# Mutating a minibinder against a STAS domain-containing protein

The target was a STAS domain-containing protein from Gammaproteobacteria.

Target sequence: MAKNSKKNKSTAQDITIDCGDLLDISMVNEINQKLKESLSAGRDISINISNIERIDTAGAQMLCAFYQDAKSKKIKCEWTPPSGIFSKSIEQLGLSEHLEIPATS

Starting binder sequence: MLKELIEKMIKLVEEYKTTDMDKKSVNEVKDILDKVIDAIDKIKDEKLKDSARDMKYVAQFLYILVDNGDKDESQLNIGLLFYRGFKKEVN

Structure prediction before any mutation:
């Protein structure tokens, strides 16, 4: 109802992108469009990676490029705590420190 | 052959990234990406098996970017970086 009636906007100021459960070639087109739109808004961004059950190299490439763009534009980007599968895959690719991914728990 | 095909793909994707291409030229970029994907599927070298799988996904995403008319420099550069490394691994 009136959730936005007053001091409604700390989370509404941030853009939340939900990566869902598949961060792979079947989804990169859709998710990349959302990521690019978030960068155009110039607001802080929160990326939900907590439910990821599958990621491939296309998904990893997409996140790396997005994170580099956010840093270059000085946009604050935060990751939700990652799923175990996400963490394992990103660690195997050597990207955990580059993406500054928090611990799963 | 695969190395030369990859070199041509890299060149065409770089041109896509840095120039305004007409539709015919964009279709040539998509065609070379398809040919790279097909050539990767024919790799029988066991030591390349995992990297070939990964590079197929990278080419598929590059295809999506080009098909969308997307000139996202960071996405294209990272995909090309992967392929420059892969090129060194193939014969």
């Amino acid at each position: 109802m009136a959730k936005n009636s007053k001091k409604n906007k700390s989370t509404a100021q941030d853009i939340t992108i939900d990566c869902g459960d598949l961060l792979d070639i079947s989804m990169v087109n859709e998710i990349n469009q959302k990521l690019k739109e978030s960068l155009s808004a110039g607001r802080d961004i929160s990326i939900n990676i907590s439910n990821i059950e599958r990621i491939d190299t296309a998904g990893a490439q997409m996140l790396c490029a997005f994170y580099q763009d956010a840093k270059s534009k000085k946009i604050k980007c935060e990751w939700t705590p990652p799923s175990g599968i996400f963490s394992k895959s990103i660690e195997q690719l050597g990207l955990s420190e580059h993406l500054e991914i928090p611990a799963t728990s | 052959m695969l190395k030369e095909l990859i070199e041509k793909m890299i060149k065409l994707v770089e041109e896509y990234k840095t120039t305004d291409m007409d539709k015919k030229s964009v279709n040539e970029v998509k065609d070379i990406l398809d040919k790279v994907i097909d050539a990767i599927d024919k790799i029988k070298d066991e030591k390349l098996k995992d990297s070939a799988r990964d590079m197929k996904y990278v080419a598929q995403f590059l295809y999506i970017l080009v098909d969308n008319g997307d000139k996202d420099e960071s996405q294209l550069n990272i995909g090309l970086l992967f392929y420059r490394g892969f090129k060194k691994e193939v014969n």

All structures and binding effects here were computed, not measured, and should be read as predictions.

## 1. p.Gln75Leu

In binder helix 4, p.Gln75Leu left the ranking about the same. Glutamine had hydrogen-bonded to target Asn32 and the Met62 backbone. Leucine gave up those bonds but packed against target Gln61, Met62 and Ala65, while binder Asp72 gained a salt bridge to target Lys36. Gains and losses may have balanced, and the starting sequence remained the working design.

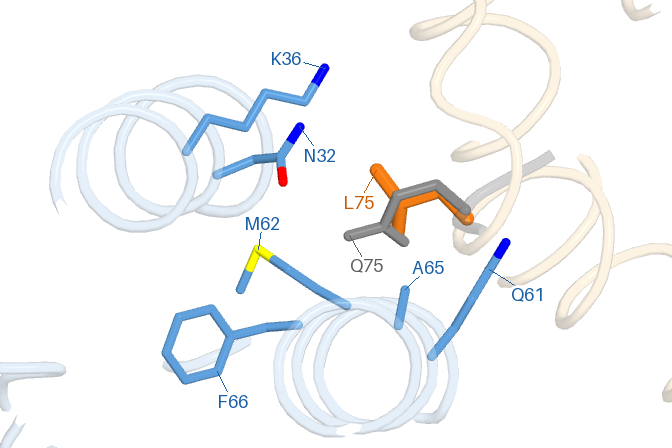
Binder p.Gln75Leu, with the old side chain gray, the new one orange and target residues, including Asn32, Gln61, Met62 and Ala65, blue. These views use one predicted model apiece and draw its polar contacts as dashes; the description keeps to bonds found in a majority of the models.

## 2. p.Gln60Trp

Predicted affinity decreased with p.Gln60Trp in helix 3, and the mutation was dropped. Both side chains rested against target Ile25, which binder Ile64 now also reached. The contacts did not explain the decrease.

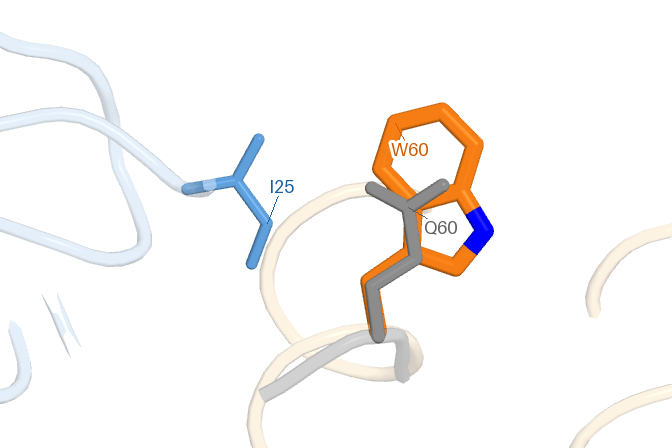
Binder p.Gln60Trp beside target Ile25.

## 3. p.Gln75Met and p.Phe82Gln

The design pairing p.Gln75Met with p.Phe82Gln in helix 4 ranked far lower and was discarded. It could not be placed reliably on the target. Methionine lacked the polar amide of binder Gln75, and glutamine replaced a ring that had covered target Thr57 and Gln61. Either change could have been responsible.

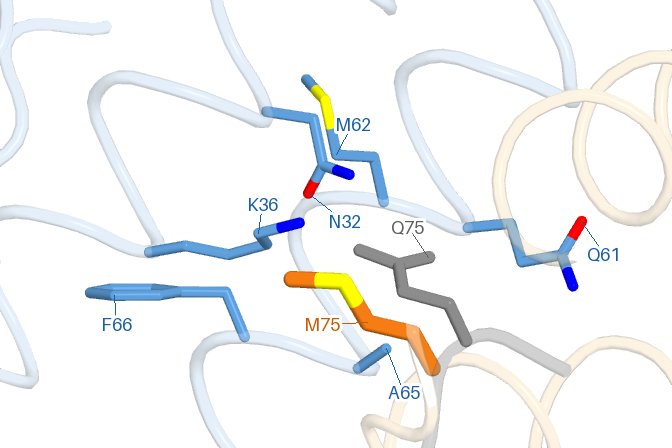
Binder p.Gln75Met among target Asn32, Gln61, Met62 and Ala65.

## 4. p.Asp72Lys

The charge reversal p.Asp72Lys, in the loop before helix 4, ranked lower and was not kept. Aspartate had sat near the similarly charged target Asp69, so lysine might have relieved a repulsion. Target Lys36 was also nearby and could have opposed a positive charge, but the modeled binding mode was too uncertain to tell.

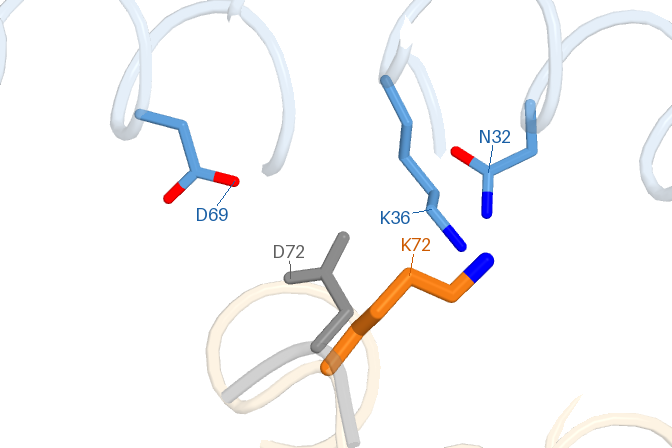
Binder p.Asp72Lys with target Asn32, Lys36 and Asp69.

## 5. p.Tyr57His

With p.Tyr57His in helix 3, predicted affinity decreased, so tyrosine stayed. It had lain against target Ile25 and Asp56 and hydrogen-bonded to target Arg54. The smaller histidine retained only the Asp56 contact, perhaps giving up interactions without offering anything in return.

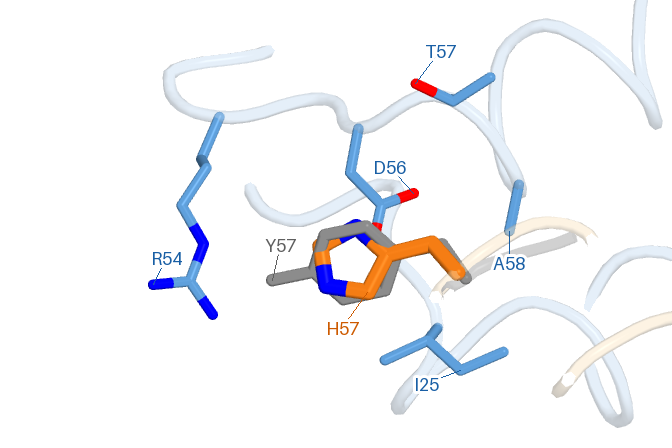
Binder p.Tyr57His near target Ile25, Arg54 and Asp56.

## 6. p.Leu62Trp and p.Asn68Ser

Together, p.Leu62Trp and p.Asn68Ser in helix 3 ranked lower and were set aside. Binder position 62 only grazed target Gln61 with either side chain. Binder Asn68 had hydrogen-bonded to target Asn29, whereas the shorter serine made no lasting contact. That loss was a plausible cause, though the bulky tryptophan could also have contributed.

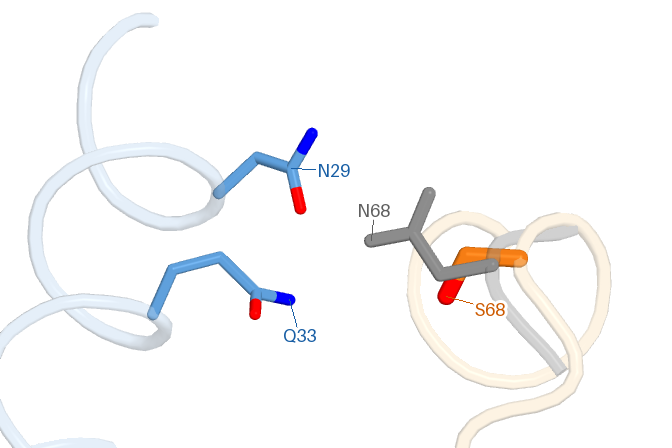
Binder p.Asn68Ser with target Asn29 and Gln33.

## 7. p.Phe61Arg and p.Ile78Val

Predicted affinity decreased sharply with p.Phe61Arg in helix 3 and p.Ile78Val in helix 4, and neither was retained. Phenylalanine had nestled among target Val28, Asn32, Ala58, Gln61 and Met62, and isoleucine against target Gln61, Cys64 and Ala65. No dependable arrangement emerged for the new complex. Burying a charge, shortening a nonpolar side chain, or both may have disrupted this packing.

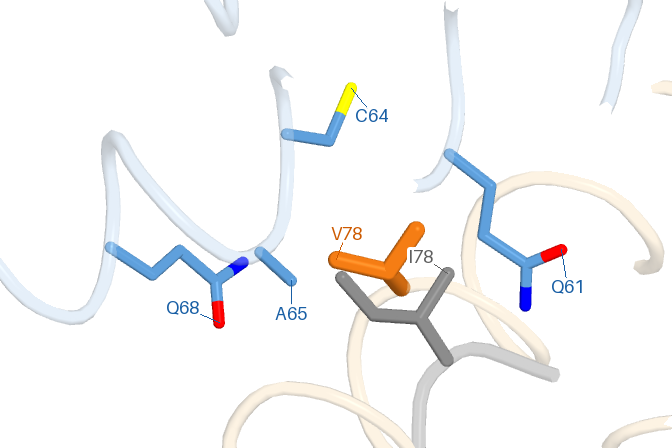
Binder p.Ile78Val near target Gln61, Cys64 and Ala65.

## 8. p.Ile78Tyr

The helix 4 mutation p.Ile78Tyr ranked higher and entered the working design. Tyrosine preserved isoleucine's contacts with target Gln61, Cys64 and Ala65 and extended to target His98, adding packing and a hydrogen bond. The gain probably came from a longer side chain that combined a nonpolar ring with a polar tip.

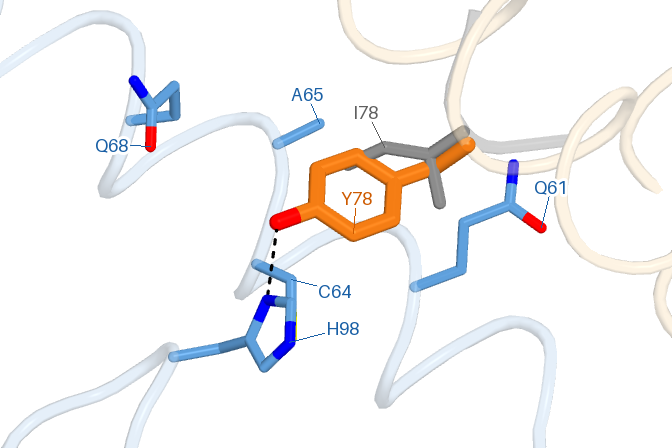
Binder p.Ile78Tyr with target Gln61, Cys64, Ala65 and His98.

## 9. p.Tyr57Pro and p.Phe82Leu

Combining p.Tyr57Pro in helix 3 with p.Phe82Leu in helix 4 increased predicted affinity, and both were carried forward. Proline kept tyrosine's contact with target Asp56 and exchanged target Ile25 for Ala58. Leucine still met target Gln61 but lost phenylalanine's reach to target Thr57 and Leu95.

Other contacts shifted too. Binder Asp54 traded its earlier contacts with target Thr57 for a backbone hydrogen bond and touched target Leu93. Binder Ile64 reached target Ile25, and binder Asp72 no longer sat close to target Asp69. Smaller side chains may have let the helices settle differently, but neither mutation could be credited alone.

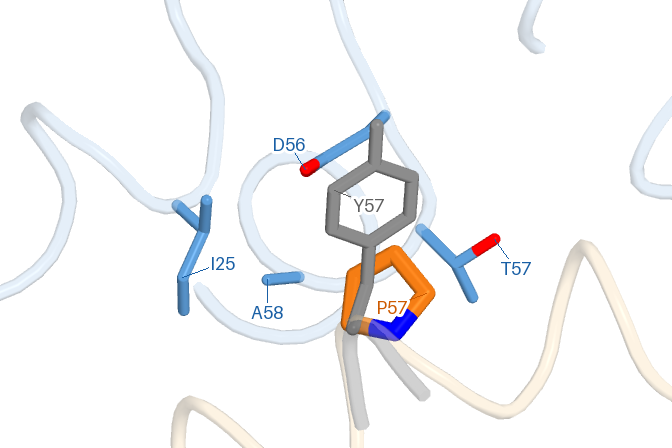
Binder p.Tyr57Pro near target Ile25, Asp56, Thr57 and Ala58.

## 10. p.Asp34Gln

The ranking was essentially unchanged by p.Asp34Gln in helix 2, which was not adopted. Neither side chain consistently engaged the target, which probably explained the neutral result.

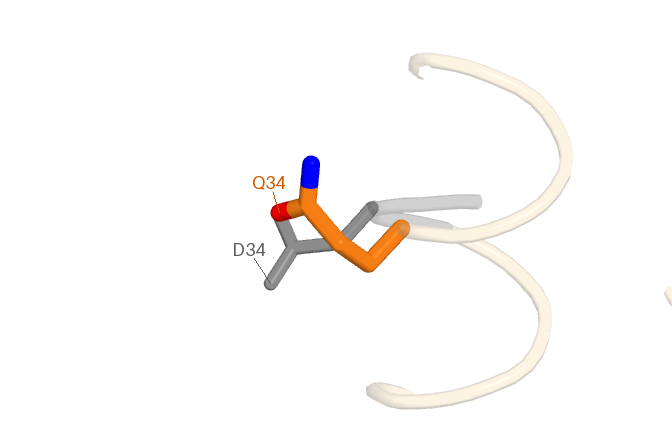
Binder p.Asp34Gln, with no target residue close enough to show.

## 11. p.Gln75Leu

Repeated on the current working design, p.Gln75Leu ranked higher and was kept. Leucine again exchanged hydrogen bonds to target Asn32 and Met62 for packing across target Gln61, Met62 and Ala65, while the backbone bond to Gln61 persisted.

This partly nonpolar patch plausibly suited leucine, yet the same mutation had been neutral in design 1. Its benefit therefore seemed to depend on the intervening changes at binder positions 57, 78 and 82. The contacts did not reveal how, and some packing elsewhere was even lost.

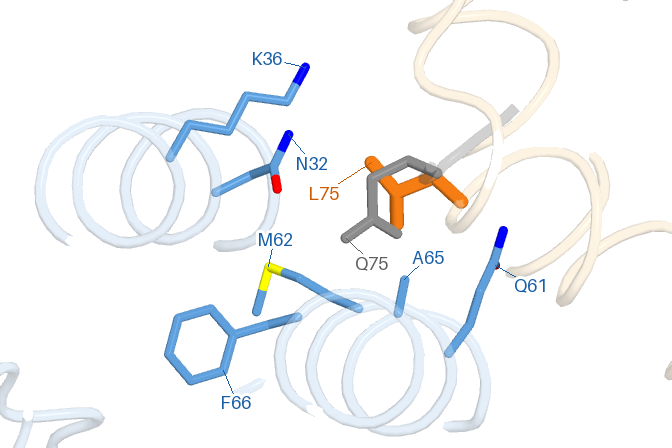
Binder p.Gln75Leu among target Asn32, Lys36, Gln61, Met62 and Ala65.

## 12. p.Phe61Trp and p.Leu75Phe

Introducing p.Phe61Trp in helix 3 and p.Leu75Phe in helix 4 greatly decreased predicted affinity, so the working design stood. Tryptophan lost target Met62 and picked up Asn29. Phenylalanine stopped packing against target Gln61 and reached Asn32 and Lys36, while binder Asp72 lost its packing against that lysine. Enlarging both residues around target Met62 may have crowded the interface, although their effects were not separated.

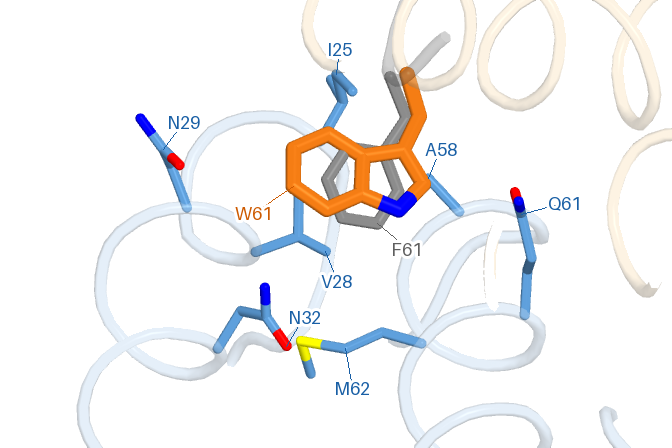
Binder p.Phe61Trp with target Val28, Asn29, Asn32, Ala58, Gln61 and Met62.

## 13. p.Ala52Gly

Predicted affinity held roughly steady with p.Ala52Gly in helix 3, and alanine was retained. Neither residue made a persistent target contact. Glycine can destabilize a helix, but no such cost showed in the ranking.

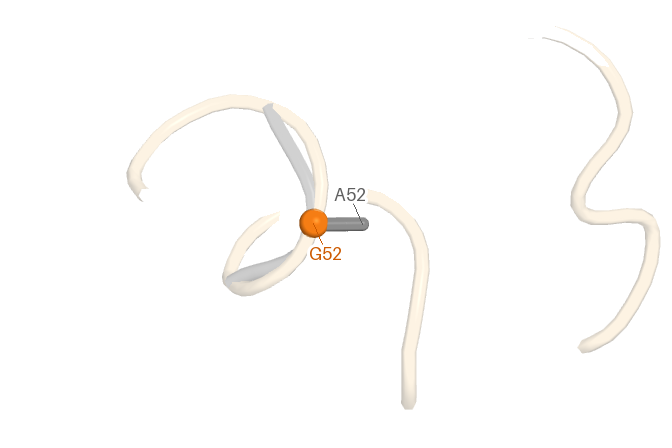
Binder p.Ala52Gly, with no target residue in range.

## 14. p.Lys11Glu

The design carrying p.Lys11Glu in helix 1 ranked about level with the working design and did not replace it. The position had no stable target contact before or after, so its charge apparently mattered little.

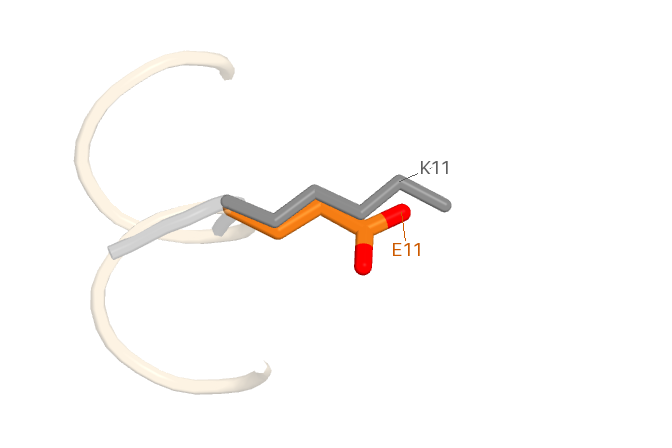
Binder p.Lys11Glu, with no target residue nearby to draw.

## 15. p.Asp54Asn and p.Pro57Tyr

The helix 3 pair p.Asp54Asn and p.Pro57Tyr ranked far lower and was rejected. Asparagine touched target Leu93 but lacked aspartate's backbone hydrogen bond to target Thr57. The restored tyrosine contacted target Ile25 as well as Asp56. The lost bond may have outweighed the added packing, but the effect could not be assigned to one mutation.

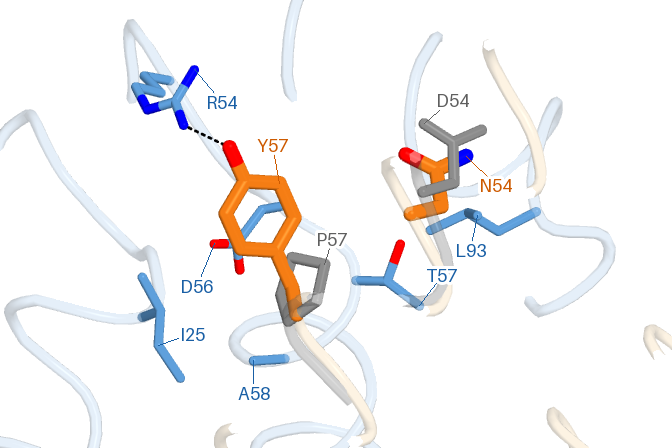
Binder p.Asp54Asn and p.Pro57Tyr near target Ile25, Asp56, Thr57 and Leu93.

## 16. p.Asp54Ile and p.Leu75Gly

With p.Asp54Ile in helix 3 and p.Leu75Gly in helix 4, predicted affinity decreased steeply, and both were dropped. Isoleucine kept the backbone bond to target Thr57 and added packing there. Glycine kept the backbone bond to target Gln61 but lost all of leucine's packing, and binder Asp72 lost its salt bridge to target Lys36. A gap over target Met62 and Ala65 was a plausible cause, though glycine was not tested alone.

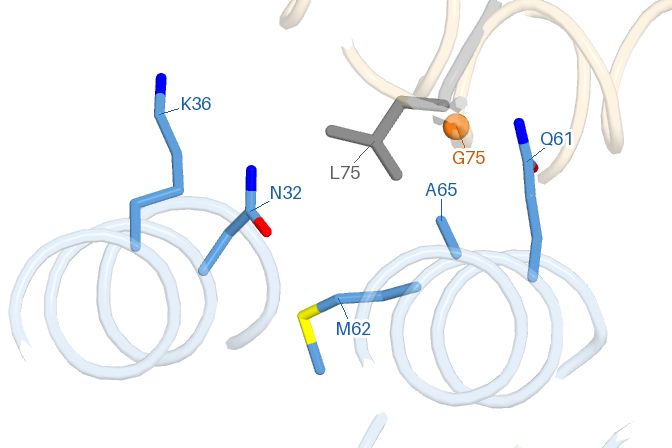
Binder p.Leu75Gly with target Lys36, Gln61, Met62 and Ala65.

## 17. p.Leu82Pro

In helix 4, p.Leu82Pro ranked far lower and was discarded. Leucine had only brushed target Thr57 and Gln61, and proline made no sustained contact. Binder Leu75 stopped packing against target Gln61, while binder Tyr78 exchanged target Gln68 for Gln61. So large an effect at a marginal contact suggested that proline, which lacks a backbone amide hydrogen, had distorted the helix carrying these residues.

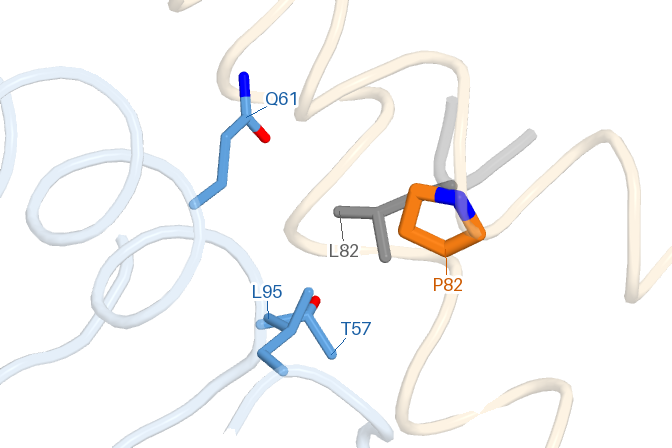
Binder p.Leu82Pro near target Thr57, Gln61 and Leu95.

## 18. p.Pro57Asn

The helix 3 mutation p.Pro57Asn decreased predicted affinity, so proline stayed. Asparagine replaced packing against target Asp56 with a hydrogen bond and touched target Ile25. Binder Asp54 swapped its backbone bond to target Thr57 for a different hydrogen bond and packing. Proline's rigidity may have supported a local backbone geometry worth more than these new contacts.

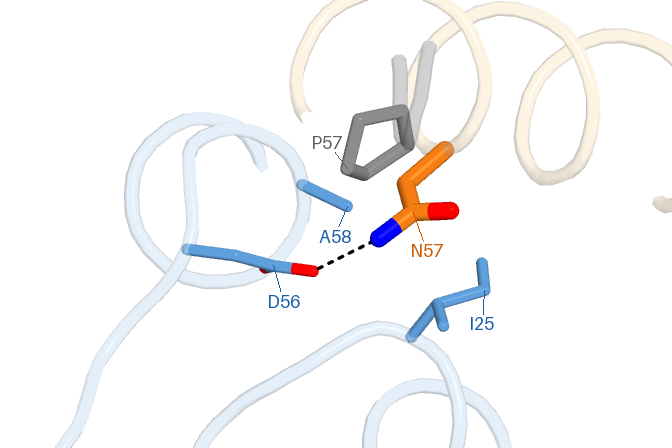
Binder p.Pro57Asn beside target Ile25, Asp56 and Ala58.

## The final design and what the predictions favored

Design 11 was the best overall, carrying p.Tyr57Pro, p.Gln75Leu, p.Ile78Tyr and p.Phe82Leu. It ranked far higher than the start, and its interface was predicted with confidence.

Final binder sequence: MLKELIEKMIKLVEEYKTTDMDKKSVNEVKDILDKVIDAIDKIKDEKLKDSARDMKPVAQFLYILVDNGDKDESLLNYGLLLYRGFKKEVN

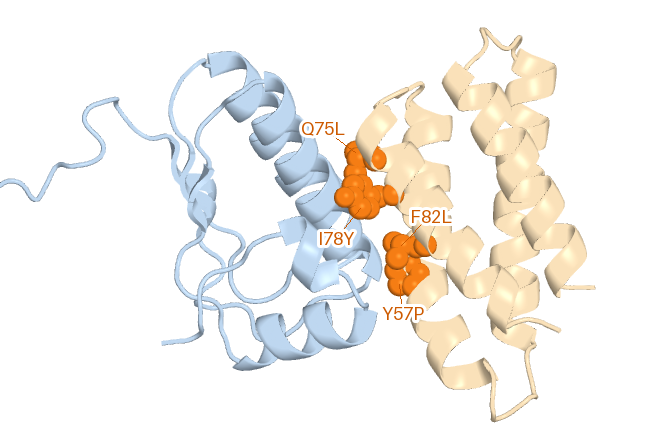
The final complex, with the target pale blue, the binder pale orange and side chains that differ from the start as orange spheres.

The predictions favored a closely fitted nonpolar center on binder helices 3 and 4. Binder Phe61 lay among target Val28, Asn32, Ala58, Gln61 and Met62. Beside it, the medium-sized binder Leu75 covered target Met62 and Ala65, helping only once the other mutations were present. Binder position 78 favored an aromatic ring with a polar tip that reached target His98.

Around this center, the models favored a compact, rigid binder Pro57 against target Asp56, alongside the backbone bond from binder Asp54 to target Thr57. Binder Val58 and Gln60 rested on target Thr57 and Ile25, respectively. The acidic binder Asp70 and Asp72 paired with target Lys36, and binder Ser74 hydrogen-bonded to target Asp69.

The predictions argued against tryptophan at binder position 60, lysine at 72, histidine or asparagine at 57, and especially proline at 82. Charge or extra bulk at 61, and glycine or phenylalanine at 75, also looked unfavorable, although that evidence came only from paired mutations.